# Reshaping a minibinder against a HEPN domain protein

The starting design was an 86-residue helical minibinder, modelled against a HEPN domain-containing protein from Candidatus Peregrinibacteria. All structures and binding outcomes here are computer predictions, not measurements.

Target sequence: MTEDDVIRHWRMRAEESLQVAKLTHEDGHYAHALFNCHLAVEKALKAQYMDERREEAPPVHDLFLIAKSLRRQWTKVEEEQLGYLTQYAVAARYDDPDWAKAEATEENSARWIAATQDFLSFLLP

Starting design: QRRRWSARAFLEPLGRAAEEDPGTAKLVALSLRQTLREARRERNGDDDDGDDELDREIDRVIAGGDPEALVAQVQKLIPRVAEVLA

Predicted starting complex, target first:
């Protein structure tokens, strides 16, 4: 499999994660939806990393670190959003019930799906 | 044929980002701290001390208040974090 094939596969997997976020949101599983928003952006950022560097993506899950390693410039709002999305993956891995009650709501899930769609719209060709 | 990632090359732009915008230095330190925690858990499980000297240095940077001092401290941390991640 060529590097371009691997990059294309990661981009496809990013879109797939966004679709899973939408489906789990529609089914009322908002924590899962938020986690999949993180996965979608992570895969898109890693695909871009591989495209720019022509090397394997780093085994890192922090979206802010991956994003700042890219040539792209980021707004302060985008940097904050990446930090928030990273926290959802951290909270989901450690199953924090207080976080789930406060953050994993229908309104918040819908807001972050929209934000994730925006990130993918400029990260994916 | 893909080249293996370089932890140093991956983290190097973070020093530049902090220099260009000192307000981001604390965010970089927080991200480095969490990334180290995750890396250690993947290698050692989640019951590791997590209290070595590097962790304490990062925590001091996070607690610091002077933006210019934070930039210099973040730049010093990057190669040490890269070594742990490598």
């Amino acid at each position: 499999m060529t590097e371009d094939d691997v990059i294309r596969h990661w981009r496809m997997r990013a879109e797939e994660s966004l679709q899973v976020a939408k489906l789990t949101h529609e089914d009322g599983h908002y924590a899962h939806a938020l986690f999949n928003c993180h996965l979608a952006v992570e895969k898109a950022l890693k695909a871009q990393y591989m495209d720019e560097r022509r090397e394997e993506a780093p085994p890192v899950h922090d979206l802010f670190l991956i994003a700042k390693s890219l040539r792209r410039q980021w707004t302060k709002v985008e940097e904050e959003q990446l930090g928030y999305l990273t926290q959802y993956a951290v909270a989901a891995r450690y199953d924090d019930p207080d976080w789930a009650k406060a953050e994993a709501t229908e309104e918040n899930s819908a807001r972050w799906i929209a934000a994730t769609q925006d990130f993918l719209s400029f990260l994916l060709p | 044929q893909r080249r293996r990632w370089s932890a140093r090359a991956f983290l190097e732009p973070l020093g530049r980002a902090a220099e260009e915008d000192p307000g981001t230095a604390k965010l970089v330190a927080l991200s480095l701290r969490q990334t180290l925690r995750e890396a250690r858990r993947e290698r050692n499980g989640d019951d590791d001390d997590g209290d070595d000297e590097l962790d304490r240095e990062i925590d001091r940077v996070i607690a610091g208040g002077d933006p210019e001092a934070l930039v210099a401290q973040v730049q010093k941390l990057i190669p040490r974090v890269a070594e742990v991640l490598a």

The binder's N-terminal loop ran along the target loop containing Glu55, Glu56, Pro58 and Pro59. From the binder's first helix, Phe10 settled among target Tyr49, Pro58, Val60, Leu65, Ile66 and Ser69. Its second helix lay across target Asp62, Phe64 and Leu65 and reached Val90 and Tyr94.

Each design was built from, and compared with, the best so far, called the incumbent.

## 1. R3N, S6F and Q34L

With R3N, S6F and Q34L in place, the binder was predicted to bind far worse. In its loop, Arg3 and Ser6 had made backbone hydrogen bonds with target Glu56 and Glu55, respectively, while Gln34 in the second helix had rested on target Val90. The variant could not be placed reliably, and no single substitution could be blamed.

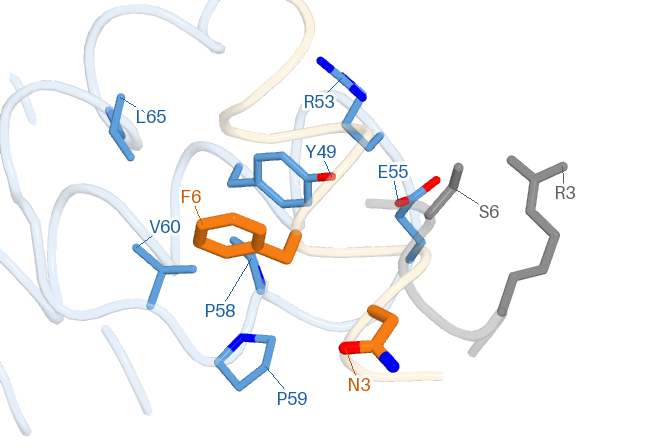
R3N and S6F laid onto the earlier pose near target Arg53, Glu55 and Pro58, with old side chains gray, new ones orange and target residues blue. In every panel, a dashed line is a polar contact in that particular model; only those that persist from model to model count as bonds in the text.

## 2. F10Y, V28L and R43A

What F10Y, V28L and R43A produced was far weaker predicted binding. Binder Phe10 had occupied a largely hydrophobic patch. In the second helix, Val28 had touched target Phe64, and Arg43 had lacked a lasting partner. No dependable binding arrangement emerged, so the three effects could not be separated.

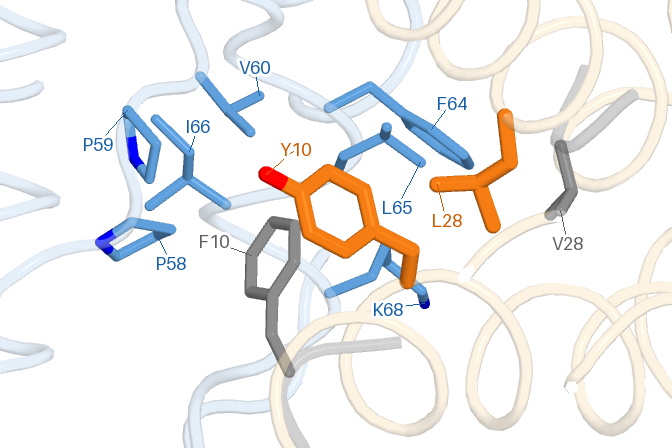
F10Y and V28L laid onto the earlier pose, near target Pro58, Phe64, Leu65 and Ile66.

## 3. F10Y

With F10Y alone, predicted binding suffered greatly. Binder Phe10 had nestled against target Tyr49, Pro58, Leu65 and Ile66, whereas the tyrosine variant found no convincing position. Tyrosine adds only a hydroxyl, which suggests that the patch lacked room for it or a partner to hydrogen-bond with it.

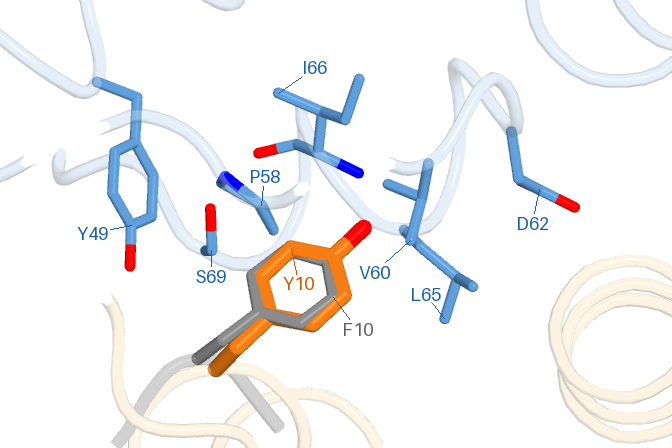
F10Y among target Tyr49, Pro58, Val60, Leu65, Ile66 and Ser69.

## 4. A17D

Carrying A17D, the binder was expected to bind better. Ala17, in the first helix, had only grazed target Lys68. Aspartate packed against that lysine and formed a salt bridge, the likely source of the gain.

Elsewhere, binder Arg3 gained a salt bridge to target Glu55, and binder Thr24 a hydrogen bond to target Lys76, while binder Ser6, Ala9 and Pro13 lost contacts. This design became the incumbent.

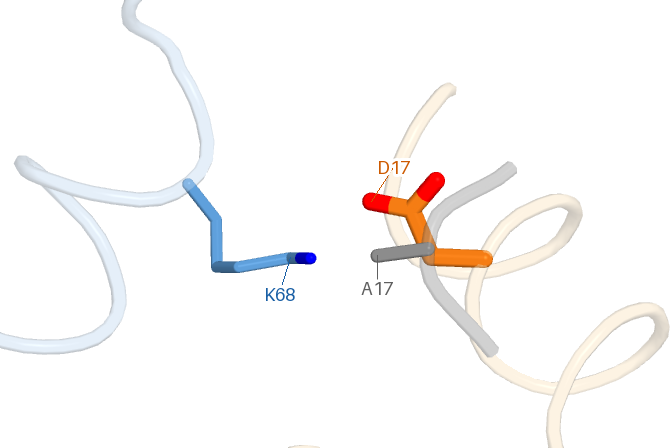
A17D beside target Lys68.

## 5. W5F, S6D and I62V

Together, W5F, S6D and I62V produced tighter predicted binding. In the binder's loop, Trp5 had lain on target Pro58 and Pro59; the smaller phenylalanine kept both and also reached Tyr49 and Glu56. Binder Asp6 made a backbone hydrogen bond to target Glu55, which the incumbent's serine had only brushed. Position 62, in the third helix, made no lasting contact either way.

Binder Leu85 also met target Val60, and binder Arg3 lost its salt bridge. A better-fitting loop is a plausible explanation, though no substitution was isolated. All three were carried forward.

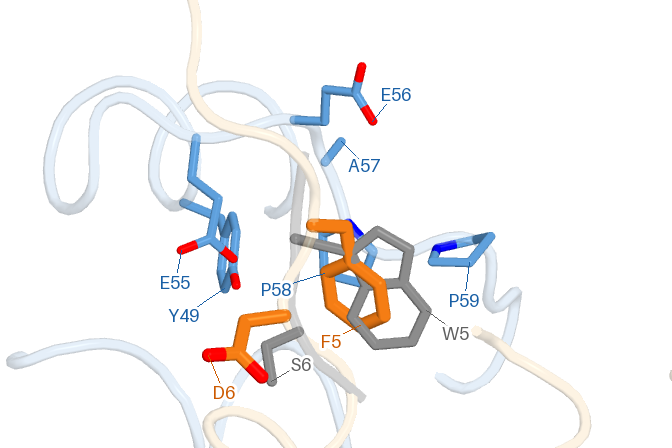
W5F and S6D with target Tyr49, Glu55, Glu56, Pro58 and Pro59.

## 6. S31H

As for S31H, modelled binding suffered. Ser31, in the second helix, had hydrogen-bonded to target Asp62 and touched Leu65. Histidine instead engaged target His32 and Phe35 as the binder shifted, and binder Arg41 lost a hydrogen bond to target Tyr94. The ring was probably too bulky for serine's place.

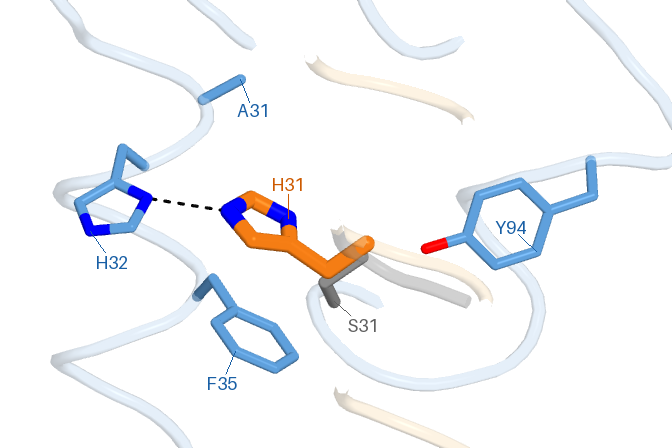
S31H near target His32, Phe35 and Tyr94, with the old binder laid onto the new pose.

## 7. F5S

With F5S in place, the binder was predicted to bind worse. Its Phe5 had covered target Tyr49, Glu56, Pro58 and Pro59. Serine hydrogen-bonded to target Asp27 in a different binding arrangement, presumably because so small and polar a side chain could not replace the ring's packing.

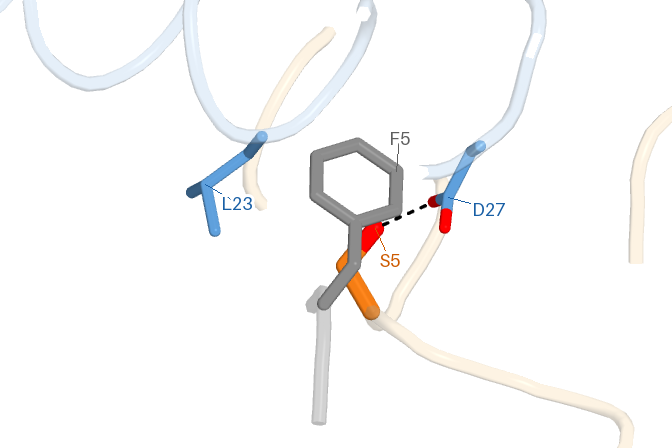
F5S near target Leu23 and Asp27, with the old binder laid onto the new pose.

## 8. R3N, L32V and Q34Y

What R3N, L32V and Q34Y yielded was much weaker computed binding. Binder Arg3 had paired its backbone with target Arg54 and Glu56, while Leu32 and Gln34 in the second helix had rested on target Leu65 and Val90.

The variant sat differently: its Asn3 and Val32 had no stable partners, and its Tyr34 lay on target Ala31 and His32. Any of the three could have unseated it.

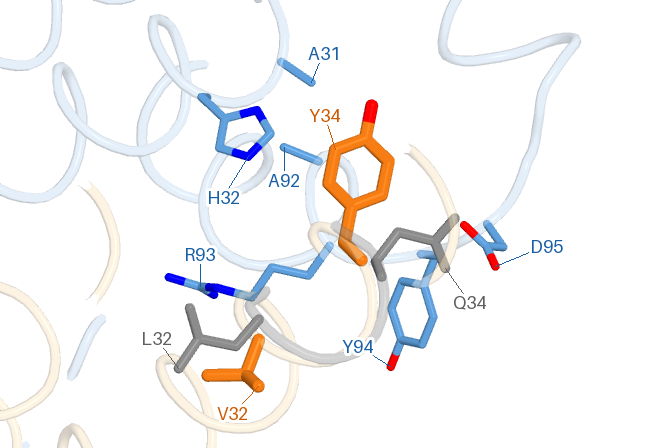
Q34Y and L32V near target Ala31, His32 and Tyr94, with the old binder laid onto the new pose.

## 9. F5V

In the case of F5V, predicted binding fell sharply. The binder's loop gave up the ring that had lain on target Tyr49, Pro58 and Pro59, and no reliable placement remained. Hydrophobicity alone was apparently insufficient, since short, branched valine lacks the reach and flat face with which aromatic rings pack against prolines.

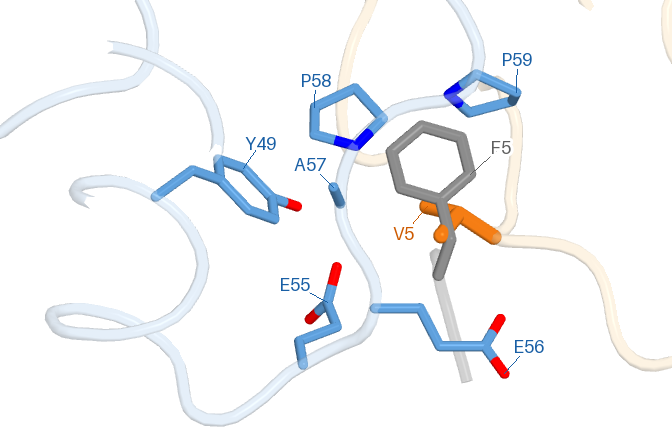
F5V laid onto the earlier pose, beside target Tyr49, Pro58 and Pro59.

## 10. R2L

With R2L, the binder was expected to bind better. Its Arg2, near the N-terminus, had touched target Glu3, Val6, Glu55 and Glu56. Leucine kept the backbone hydrogen bond to Glu3 and the packing on the glutamates, but traded Val6 for Met50 and Arg54. Despite the acidic surroundings, nonpolar packing seemed more useful here than positive charge.

Binder Arg3 regained its salt bridge to target Glu55, and binder Phe5 added a backbone hydrogen bond to target Glu56. At target Tyr94, binder Glu38 gained packing while Arg41 lost its hydrogen bond. This design became the incumbent.

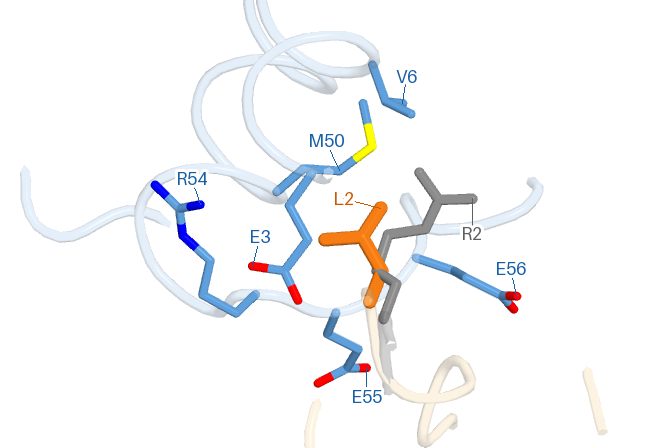
R2L among target Glu3, Val6, Met50, Arg54, Glu55 and Glu56.

## 11. F5N

F5N produced far weaker predicted binding. Binder Phe5 had packed against target Tyr49, Pro58 and Pro59, but with asparagine the complex had no trustworthy arrangement. Like serine and valine, the polar amide seemed unable to stand in for an aromatic ring.

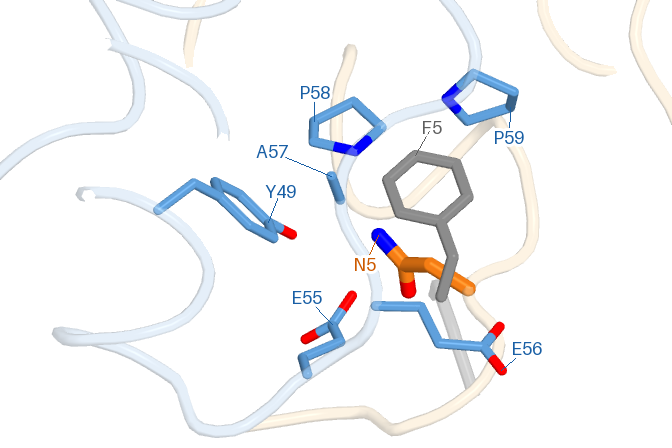
F5N laid onto the earlier pose, beside target Tyr49, Glu56, Pro58 and Pro59.

## 12. D6L

On the matter of D6L, computed binding suffered badly. Binder Asp6 had made a backbone hydrogen bond to target Glu55; leucine held no lasting contact, and the binder sat differently. A backbone bond does not itself explain a side-chain preference, though small polar residues such as aspartate and serine may support the loop's shape.

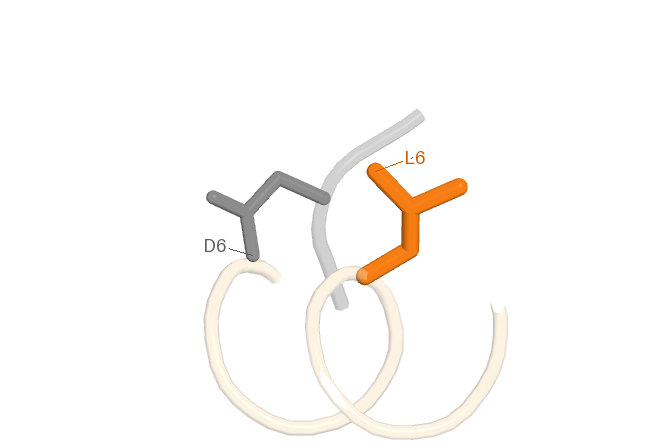
D6L, with the old binder laid onto the new pose and no target residue near enough to draw.

## 13. E42D

With E42D in place, the binder was predicted to bind about the same. Glu42, in the second helix, had only skimmed target His61 and Tyr94, and the shorter aspartate skimmed Tyr94 alone. Little seemed at stake on this edge of the interface, and the incumbent stayed.

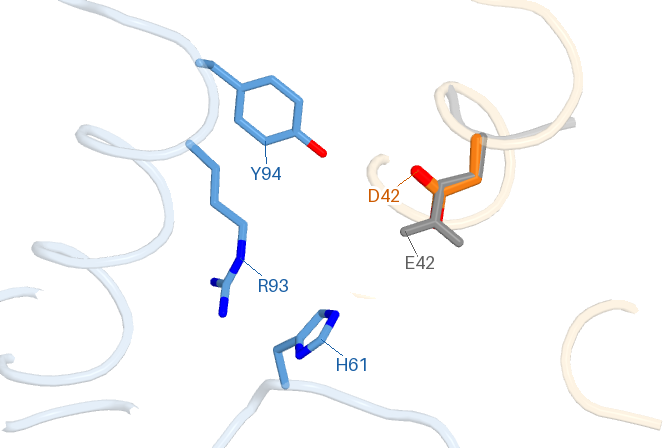
E42D near target His61, Arg93 and Tyr94.

## 14. A9D

What A9D produced was essentially unaltered predicted binding. Ala9, in the first helix, had hardly reached target Arg53. Aspartate formed a salt bridge with it but also came close to the target's negative Glu55, so attraction and repulsion may have cancelled. The substitution was not kept.

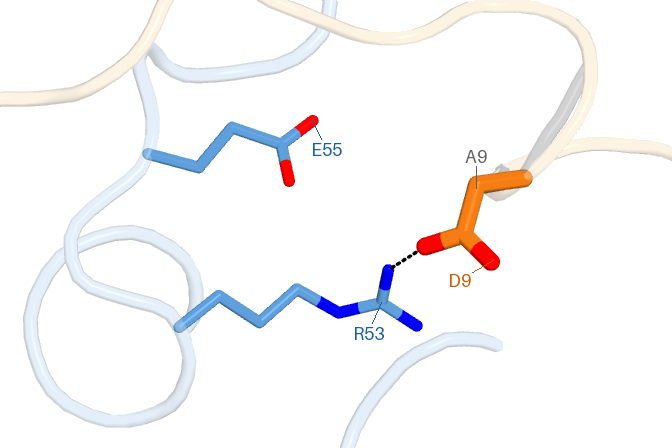
A9D with target Arg53 and Glu55.

## 15. L2R, K26Y and S31R

Under L2R, K26Y and S31R, modelled binding suffered greatly. Restoring binder Arg2 gave up leucine's packing on target Met50 and Arg54. In the second helix, position 26 remained without a steady partner, while Arg31 replaced serine's hydrogen bond to target Asp62 with a salt bridge.

The binder shifted, its Phe5 losing the backbone bond to target Glu56 and its Gln34 leaving target Val90. Both the reversal at position 2 and the bulk at position 31 may have contributed.

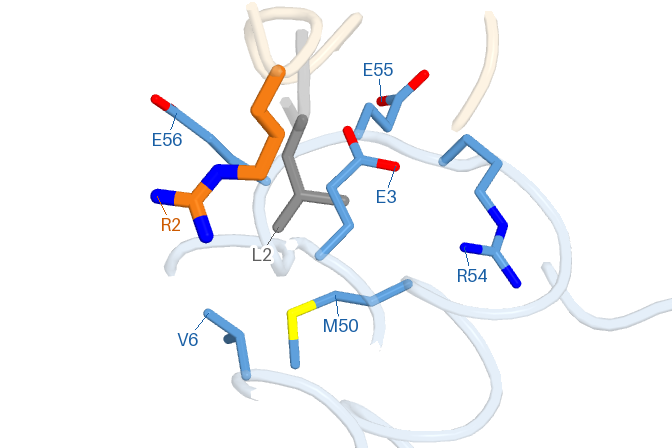
L2R among target Glu3, Met50, Arg54, Glu55 and Glu56.

## 16. S31F

Bearing S31F, the binder was expected to bind far worse. Phenylalanine packed against target Val60, Asp62 and Leu65 but could not make serine's hydrogen bond to Asp62. Along the same helix, binder Val28, Leu32 and Gln34 lost their hold on target Phe64, Leu65 and Val90, respectively, as though the ring had propped the helix away.

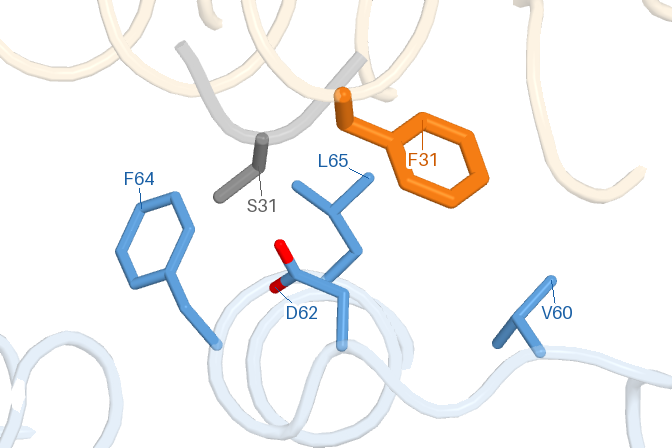
S31F against target Val60, Asp62, Phe64 and Leu65.

## 17. E42A

E42A left predicted binding about the same. Alanine lost binder Glu42's faint contacts with target His61 and Tyr94. As shortening this side chain had also made little difference, neither its length nor its charge appeared important. The incumbent was retained.

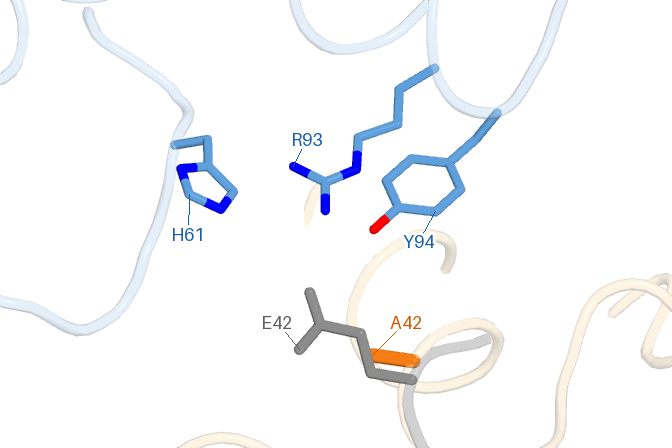
E42A near target His61, Arg93 and Tyr94.

## The final design

Design 10 was the overall best. It carried R2L, W5F, S6D, A17D and I62V, had a confidently modelled interface, and was predicted to bind far better than the start.

Final sequence: QLRRFDARAFLEPLGRDAEEDPGTAKLVALSLRQTLREARRERNGDDDDGDDELDREIDRVVAGGDPEALVAQVQKLIPRVAEVLA

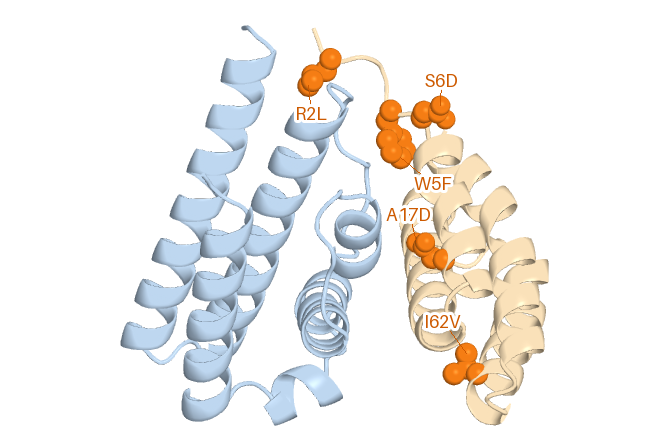
The whole final complex, with the target pale blue, the binder pale orange and side chains that differ from the start as orange spheres.

## What this target wants from a binder

The predictions favored a binder loop that hydrogen-bonds along target Arg54 to Glu56. Within it, they favored leucine at position 2 against target Met50, an aromatic ring at position 5 over target Pro58 and Pro59, and a small polar residue such as aspartate at position 6. Binder Arg3 added a salt bridge to target Glu55, although it was never changed alone.

In the binder's helices, they favored phenylalanine at position 10 in the hydrophobic patch, aspartate at position 17 facing target Lys68, and serine at position 31 beside target Asp62, with nonpolar neighbours covering target Phe64 and Leu65.

They disfavored serine, valine or asparagine at binder position 5, leucine at 6, tyrosine at 10 and bulky side chains at 31. They offered little reward for trimming peripheral position 42, or for a salt bridge at position 9 that also brought like charges together.